The target is the ubiquitin-like modifier HUB1 from Sordariales.

Target sequence: MIIVTVNDRLGTKAQIPALPSDTIKQFKVMVAMKIGREPHEILLKRQGERPFKDILTLSEYGISNGVQIDLEVDAGD

Starting nanobody, numbered sequentially along the chain: QVQLVESGGGLVQAGGSLRLSCAASGSISSNNFSGWYRQAPGKERELVAAINGGGGAHYADSVKGRFTISRDNAKNTVYLQMNSLKPEDTAVYYCNFIEFYYSGGIETPESYWGKGTPVTVSS

This is the structural model for those sequences.
Amino acid sequence: MIIVTVNDRLGTKAQIPALPSDTIKQFKVMVAMKIGREPHEILLKRQGERPFKDILTLSEYGISNGVQIDLEVDAGD
Amino acid sequence: QVQLVESGGGLVQAGGSLRLSCAASGSISSNNFSGWYRQAPGKERELVAAINGGGGAHYADSVKGRFTISRDNAKNTVYLQMNSLKPEDTAVYYCNFIEFYYSGGIETPESYWGKGTPVTVSS
């Protein structure tokens, strides 16, 4: 079990439990459950990079315990 | 301290059903996650289902439509109803509770694991 921090530009900061073998798709569901959103509203990325691909795993992106990644929430307006 | 006691595992024929239970002792915050993970021999532990304190649930693609996670907050118990079982569901199933404690504006996660309950699905 690892703990990953997601942080948006509006001050939302959440710690999300995960396994390194979780896909980004599965991880987005855990993030959505924590912050009260839907998984399709969430993009995850590193600063200045493209959003993570749903089919890859946390370990494939080098995401380990204590890593902080960027959260973008689609305003949907 | 939180202690987890799993029950309900065993041997079942393919197409059958089992219901796993995971009872937590001690004080549980309303802002916790609970879940079931499984580990087959030679494989990494994988998430099967998760549920938050408000009842929102997530499932691995391999079990959607067959498994249902539920939670009884009054009993601090999480259930996994496993229907239409397949031989590939054979694994040791572990329950997990994650408590989030807030002190001085700092969120501190603590993770608790059960010892595992073996499930064998015969063809």
């Amino acid at each position: 079990m690892i703990i990953v921090t997601v942080n948006d530009r509006l001050g939302t900061k959440a710690q999300i439990p995960a396994l390194p073998s979780d896909t980004i798709k599965q991880f987005k569901v855990m993030v959505a459950m924590k912050i009260g959103r839907e998984p399709h509203e969430i993009l995850l990325k590193r600063q200045g990079e493209r959003p993570f691909k749903d089919i890859l795993t946390l370990s494939e992106y080098g995401i380990s315990n204590g890593v902080q990644i960027d959260l973008e929430v689609d305003a949907g307006d | 301290q939180v202690q987890l006691v799993e029950s309900g595992g065993g041997l079942v024929q393919a197409g059958g059903s089992l219901r796993l239970s995971c009872a937590a002792s001690g004080s549980i915050s309303s802002n916790n996650f609970s879940g079931w993970y499984r580990q087959a021999p030679g494989k990494e532990r994988e998430l099967v289902a998760a549920i938050n304190g408000g009842g929102g649930a997530h499932y691995a693609d391999s079990v959607k439509g067959r498994f249902t996670i539920s939670r009884d907050n009054a009993k601090n118990t999480v259930y996994l109803q496993m229907n239409s079982l397949k031989p590939e569901d054979t694994a040791v199933y572990y329950c997990n509770f994650i408590e989030f404690y807030y002190s001085g504006g700092i969120e501190t996660p603590e993770s608790y694991w059960g010892k595992g309950t073996p499930v064998t699905v015969s063809s």

The structures and binding effects described here, however plausible, are computed predictions and have not been measured.

## Step 1: Ile51→Arg

Problem: The binder's Ile51, in CDR2, only grazes target Met33. What does Ile51→Arg do to predicted affinity?

Solution: It leaves it about the same, and the starting design stays. Arginine also just brushes Met33, so its charge apparently finds little use here.

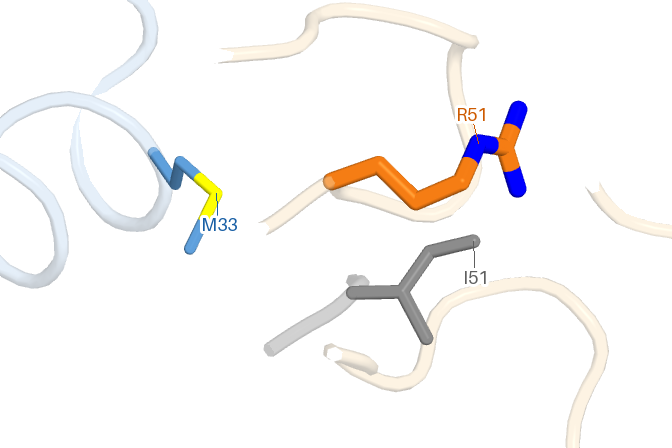
Ile51→Arg near target Met33, with the old side chain gray, the new one orange and target residues blue. Here and below, any dashes link polar atoms that lie close in one sampled model; the text follows the consensus of the predictions, so the two can differ.

## Step 2: Ile51→Leu and Thr108→Asp

Problem: Binder Ile51 lies at the edge of target Met33, and Thr108, in CDR3, skims target Gln15. Is the variant with Ile51→Leu and Thr108→Asp predicted to be the better binder?

Solution: No, it is predicted to be worse and is dropped. It cannot be placed reliably on the target, and such faint original contacts do not explain why.

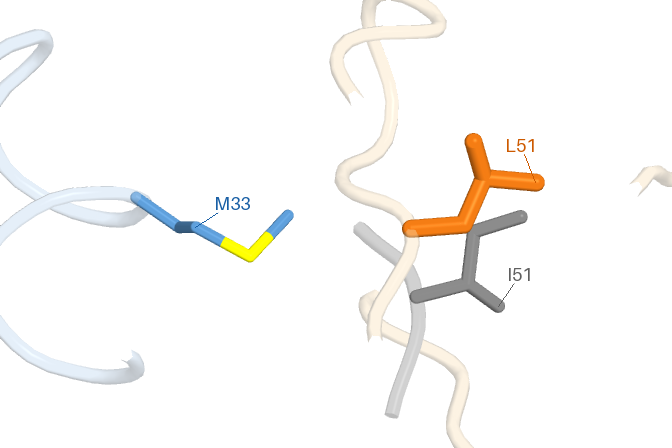
Ile51→Leu near target Met33.

## Step 3: Ala50→Gly and Tyr102→Asn

Problem: Binder Ala50, in CDR2, rests against target Met33, while Tyr102, in CDR3, grazes target Lys34. With Ala50→Gly and Tyr102→Asn, is the design expected to bind less well?

Solution: Yes, less well, and no dependable bound structure emerges. Glycine removes a methyl group beside Met33 and may loosen the backbone, but either mutation could be responsible. Neither is kept.

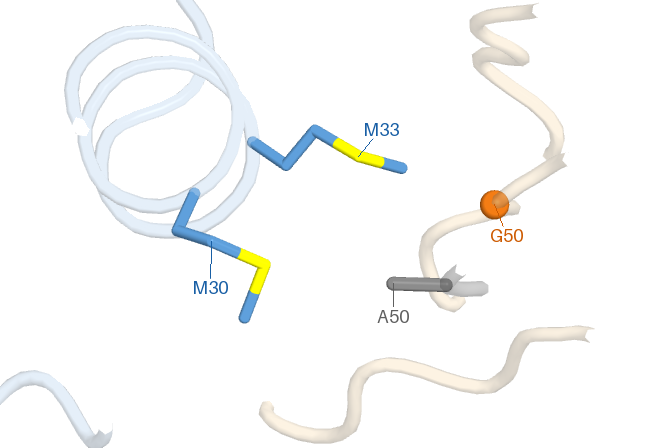
Ala50→Gly with target Met30 and Met33.

## Step 4: Phe100→Trp

Problem: Binder Phe100, in CDR3, leans on target Lys34. If the design acquires Phe100→Trp, which way does predicted binding move?

Solution: Sharply upward, making this the best design so far. Tryptophan keeps the Lys34 contact, reaches target Ile16 and hydrogen-bonds to the backbone of target Gln15. Its larger ring and its NH donor, which phenylalanine lacks, probably let it link the target's helix and strand.

Nearby, binder Ile106 now meets target Lys13 and Gln15, and binder Glu107 forms a backbone hydrogen bond with Lys13. Binder Phe33 loses touch with Lys34, as does binder Pro109 with target Ile3.

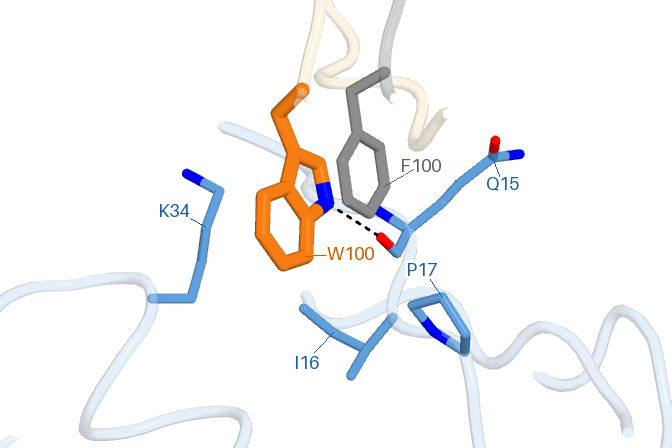
Phe100→Trp with target Gln15, Ile16, Pro17 and Lys34.

## Step 5: His58→Ala and Pro109→Phe

Problem: Binder His58, in CDR2, covers target Val29 and Met33, and Pro109, in CDR3, lies against target Gln15 and Pro17. Are His58→Ala and Pro109→Phe together likely to harm binding?

Solution: Yes, the predicted harm is large, with no trustworthy placement, and both are rejected. Alanine may leave the helix uncovered, while phenylalanine may crowd the strand and remove proline's rigidity. Their effects cannot be separated.

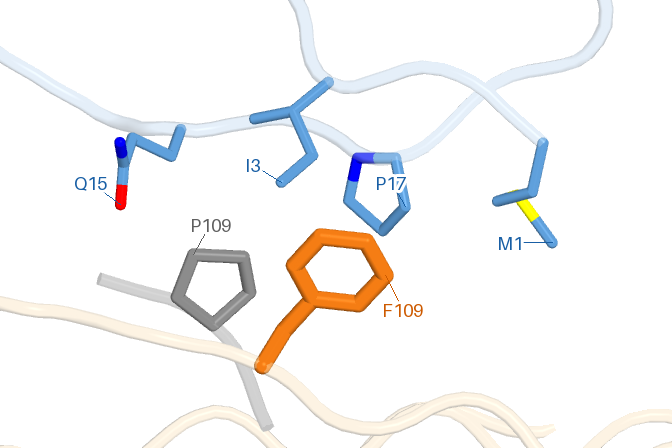
Pro109→Phe with target Ile3, Gln15 and Pro17.

## Step 6: Ile98→Leu and Ile106→Asn

Problem: In the binder's CDR3, Ile98 touches target Pro17 and Met30, and Ile106 touches target Lys13 and Gln15. Do Ile98→Leu and Ile106→Asn hurt predicted binding?

Solution: Yes, they hurt it and are discarded. Leu98 retains only Pro17, and Asn106 makes no lasting contact. Binder Trp100 loses target Ile16, and binder Glu107 loses target Ala14 and its backbone bond to Lys13. CDR3 seems to sit less snugly along the strand, through either mutation or both.

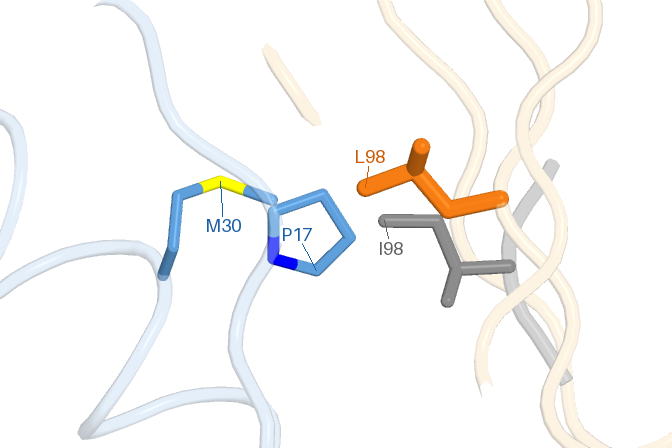
Ile98→Leu with target Pro17 and Met30.

## Step 7: Trp100→Met

Problem: Binder Trp100 contacts target Ile16 and Lys34 and bonds to the backbone of target Gln15. What does Trp100→Met do to predicted affinity?

Solution: It reduces it greatly, leaving no credible bound arrangement, so tryptophan stays. Methionine is hydrophobic but has neither a flat ring nor an NH donor, which suggests that a greasy side chain is not enough.

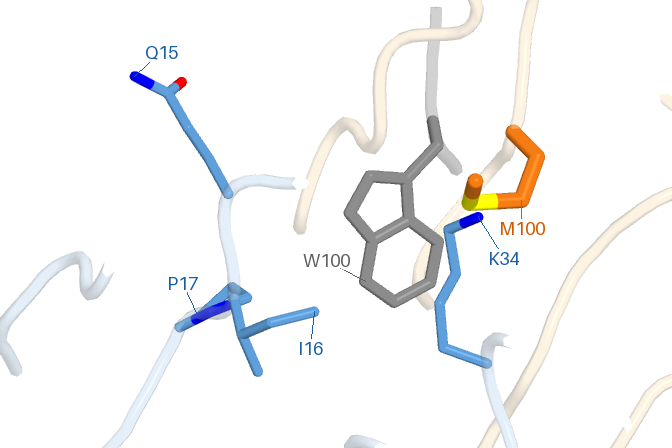
Trp100→Met laid onto the earlier design's pose, with target Gln15, Ile16, Pro17 and Lys34.

## Step 8: Phe33→Ala

Problem: Binder Phe33, in CDR1, presses against target Met30. Is the Phe33→Ala variant predicted to be the better binder?

Solution: No, it is predicted to be comparable and is not adopted. Alanine only brushes target Met30 and Met33, but binder Leu47 now meets target Val29, and binder Ser111 meets target Pro17. These contacts may offset the missing ring.

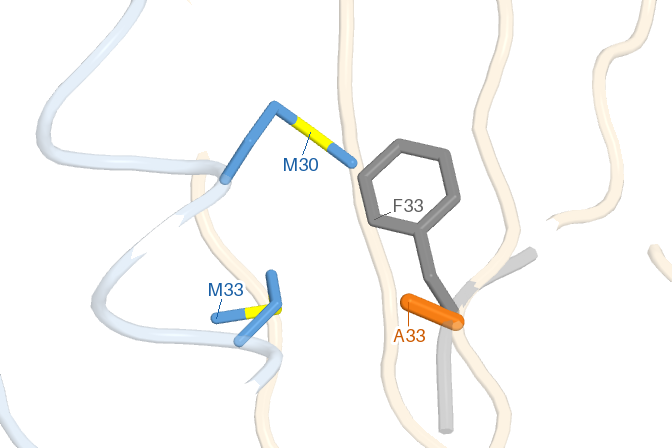
Phe33→Ala with target Met30 and Met33.

## Step 9: Ala57→Asn and Gly105→Ala

Problem: Binder Ala57, in CDR2, skims target Met33, and Gly105, in CDR3, skims target Lys13. With Ala57→Asn and Gly105→Ala, is weaker binding expected?

Solution: No, it should bind about as well, and the best design so far stands. Asn57 remains marginal, and Ala105 has no stable contact. Binder Ile106 loses target Lys13 and Gln15, and binder Trp100 loses target Ile16. New contacts from binder Leu47 to target Val29 and binder Pro109 to target Ile3 may compensate.

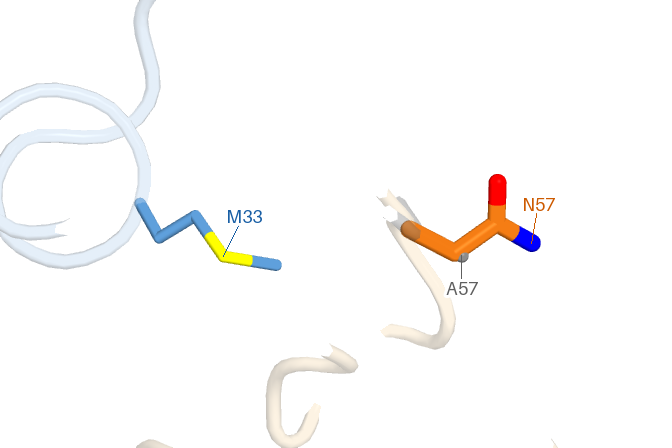
Ala57→Asn near target Met33.

## Step 10: Glu107→Gly

Problem: Binder Glu107, in CDR3, pairs its backbone with target Lys13 and Gln15, touches target Ala14, and both touches and forms a salt bridge with target Lys34. Which way would Glu107→Gly move predicted binding?

Solution: Steeply downward, with no convincing complex, so glutamate stays. Glycine cannot form the salt bridge or supply side-chain packing, and its flexibility probably undermines the backbone pairing too.

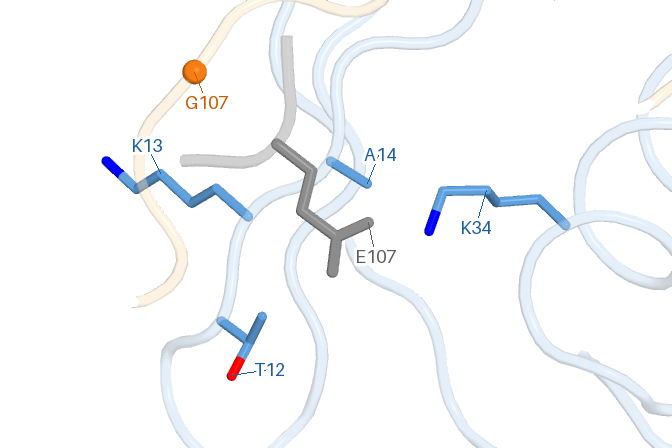
Glu107→Gly laid onto the earlier design's pose, with target Lys13, Ala14 and Lys34.

## Step 11: Gly56→Ala

Problem: Binder Gly56, in CDR2, makes only glancing contact with target Met33. Is Gly56→Ala likely to harm binding?

Solution: No, it is predicted to be neutral and is not carried forward. Contact with Met33 stays faint, probably because a methyl group is too short to bridge the gap.

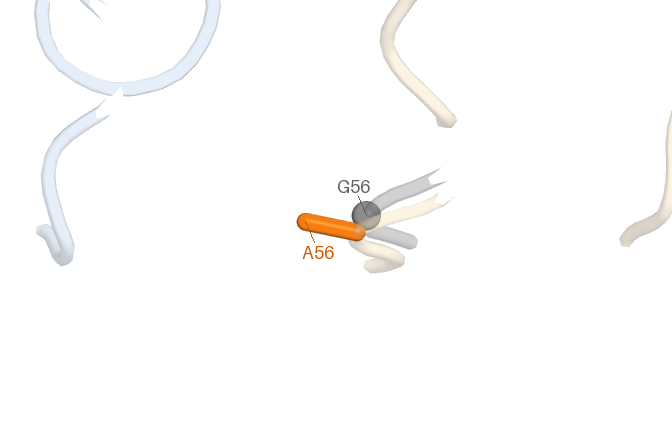
Gly56→Ala, with no target residue close enough to be drawn.

## Step 12: Trp100→Asp

Problem: Binder Trp100 spans target Ile16 and Lys34 while hydrogen-bonding to target Gln15. Does Trp100→Asp hurt predicted binding?

Solution: Yes, severely. The binder has no reliable placement, and the mutation is rejected. A negative charge near Lys34 might look attractive, but aspartate, like methionine, lacks the broad ring and the donor that this site seems to favor.

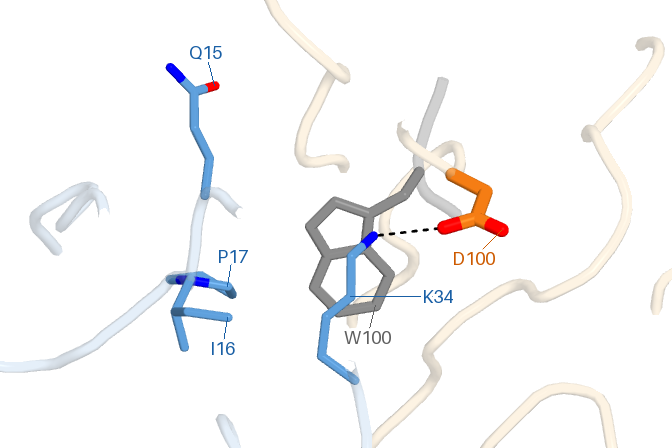
Trp100→Asp with target Gln15, Ile16, Pro17 and Lys34.

## Step 13: Glu107→Ile

Problem: Binder Glu107 holds the target's Lys13 to Gln15 stretch and pairs its charge with target Lys34. What does Glu107→Ile do to predicted affinity?

Solution: It reduces it, though less than glycine does, and is not kept. Isoleucine preserves both backbone bonds and the contact with target Ala14, but loses Lys34 entirely. Together, the two variants suggest that this position does two jobs: supporting strand pairing, which isoleucine does well, and offering a negative charge to Lys34.

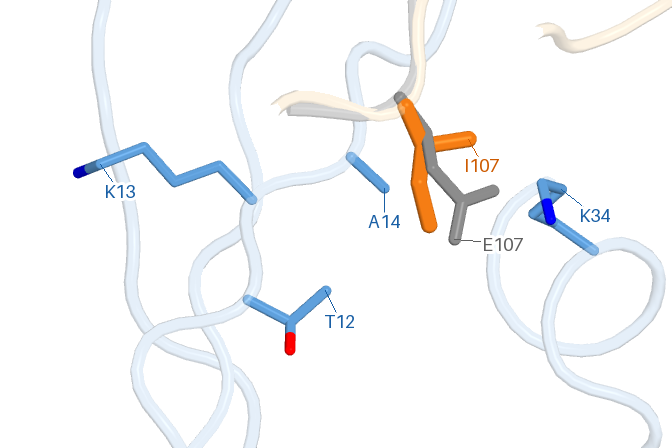
Glu107→Ile with target Lys13, Ala14 and Lys34.

## Step 14: Gly56→Ser and Ile106→Leu

Problem: Binder Gly56 grazes target Met33, and Ile106 lies across target Lys13 and Gln15. Is the variant with Gly56→Ser and Ile106→Leu predicted to bind better?

Solution: No, it is predicted to be comparable, and neither mutation is adopted. Ser56 stays peripheral, and Leu106 only brushes Gln15. As in step 9, close packing at binder position 106 appears dispensable.

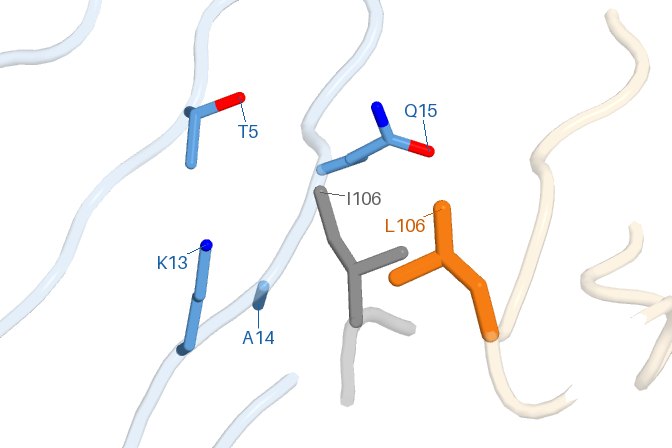
Ile106→Leu with target Lys13, Ala14 and Gln15.

## Step 15: Ala57→Thr and Ile98→Val

Problem: Binder Ala57 is just within reach of target Met33, and Ile98 contacts target Pro17 and Met30. With Ala57→Thr and Ile98→Val, is the design expected to bind less well?

Solution: No, it is predicted to bind better and becomes the best design so far. Thr57 remains marginal, while Val98 keeps both contacts. Binder Trp100 now reaches Met30, and binder Leu47, in the framework, meets target Gln26 and Val29. The smaller valine may let the helix settle closer, although neither mutation is tried alone.

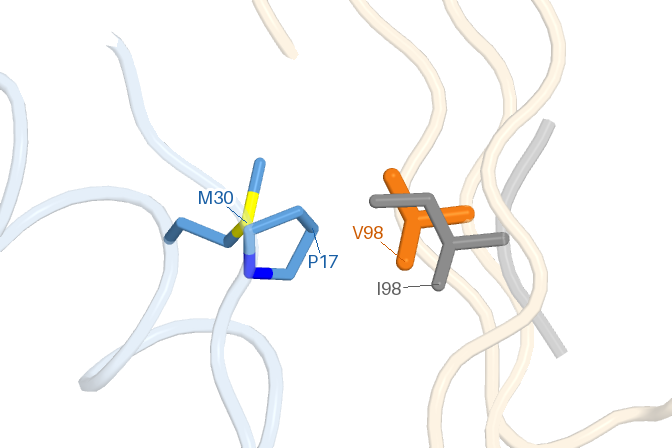
Ile98→Val with target Pro17 and Met30.

## Step 16: Phe33→Leu

Problem: Binder Phe33 now rests on target Met30 and Met33. If the best design so far acquires Phe33→Leu, which way does predicted binding move?

Solution: Far downward, so phenylalanine stays. Leucine touches both methionines, and binder His58 gains Met33. However, binder Val98 and Trp100 lose Met30, and binder Leu47 loses target Val29. Since alanine is tolerated in an earlier design, the missing ring alone is an unlikely explanation. Leucine's branched shape may instead keep its neighbors off the helix.

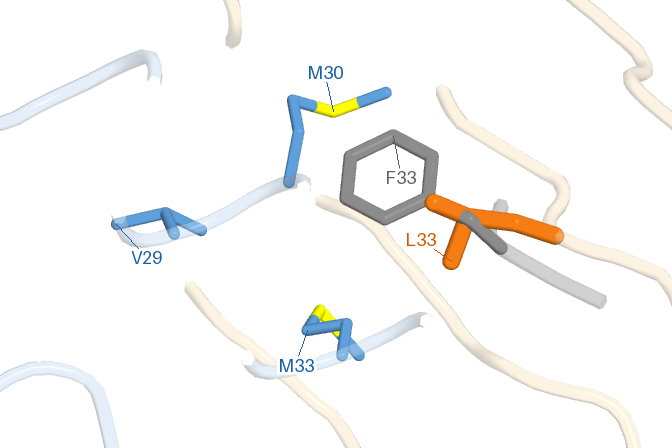
Phe33→Leu with target Val29, Met30 and Met33.

## Step 17: Gly56→Ile and Thr57→Tyr

Problem: Binder Gly56 and Thr57 both sit at the fringe of target Met33. Are Gly56→Ile and Thr57→Tyr likely to harm binding?

Solution: No, they are predicted to help, giving a new best design so far. Ile56 nestles against target Met33 and Gly36, while Tyr57 only brushes Met33 and target Glu38. Binder Ser111 loses target Pro17. Isoleucine plausibly supplies the hydrophobic reach that alanine and serine lack, but tyrosine may share the credit.

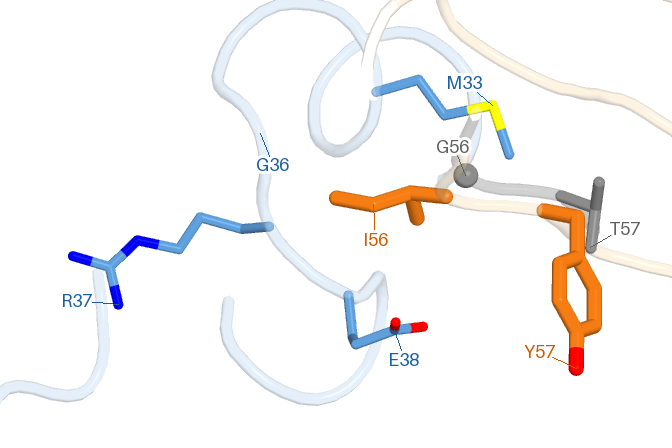
Gly56→Ile and Thr57→Tyr with target Met33, Gly36 and Glu38.

## Step 18: Tyr102→Leu and Ile106→Arg

Problem: Binder Tyr102 has no persistent target contact, while Ile106 lies against target Lys13 and Gln15. Do Tyr102→Leu and Ile106→Arg hurt predicted binding?

Solution: Yes, they hurt it and are dropped. Neither new residue holds on to the target. Binder Glu107 loses its backbone bond to Lys13, binder Trp100 loses target Ile16, and binder Glu44 loses its hydrogen bond to target Ser21. Gains by binder Pro109 and Ser111 apparently fall short. Arginine may be repelled by Lys13, though the echo of step 6 suggests that polar residues generally suit position 106 poorly. Both steps include a second mutation, so this is uncertain.

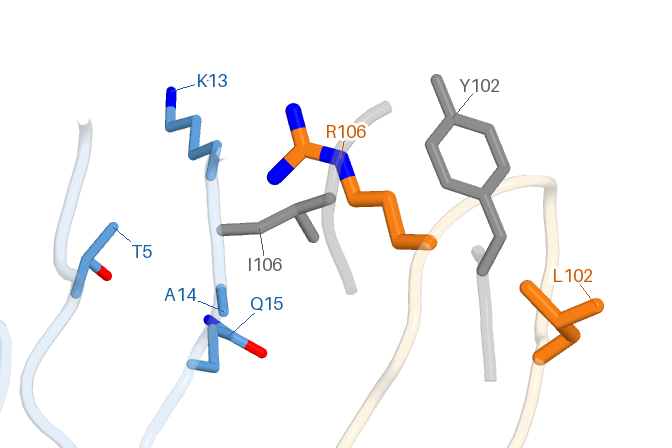
Ile106→Arg and Tyr102→Leu with target Lys13, Ala14 and Gln15.

## What this target wants

The best design overall comes from step 17 and carries Gly56→Ile, Ala57→Tyr, Ile98→Val and Phe100→Trp. It is predicted to bind far better than the starting nanobody, with a confidently modelled interface.

Final sequence: QVQLVESGGGLVQAGGSLRLSCAASGSISSNNFSGWYRQAPGKERELVAAINGGGIYHYADSVKGRFTISRDNAKNTVYLQMNSLKPEDTAVYYCNFVEWYYSGGIETPESYWGKGTPVTVSS

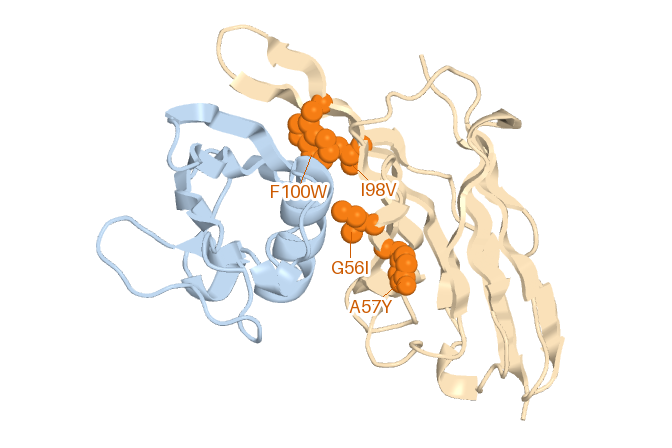
The whole final complex, with the target pale blue, the binder pale orange and side chains that differ from the start as orange spheres.

The predictions favor a binder that grips both the target's Lys13 to Pro17 strand and its Lys25 to Lys34 helix. The clearest preferences are in the binder's CDR3. Tryptophan at 100 joins the two surfaces with a large ring and a hydrogen bond. Glutamate at 107 pairs with the strand's backbone and forms a salt bridge with target Lys34. With less certainty, the predictions favor a compact valine at 98, a hydrophobic residue at 106 and proline at 109.

Along the helix, they favor covering target Val29, Met30 and Met33 with binder Phe33, Leu47, Ile56 and His58, while position 57 accepts varied side chains. In the final model, binder Asn52 also bonds to the backbone of Met33, and binder Asp61 forms a salt bridge with target Lys25. Binder Glu44 and Arg45 meet target Ser21 and Leu19, respectively.

The predictions argue against methionine or aspartate at binder position 100, against glycine or loss of the charge at 107, and against leucine at 33. More tentatively, they disfavor polar or positively charged side chains at 106.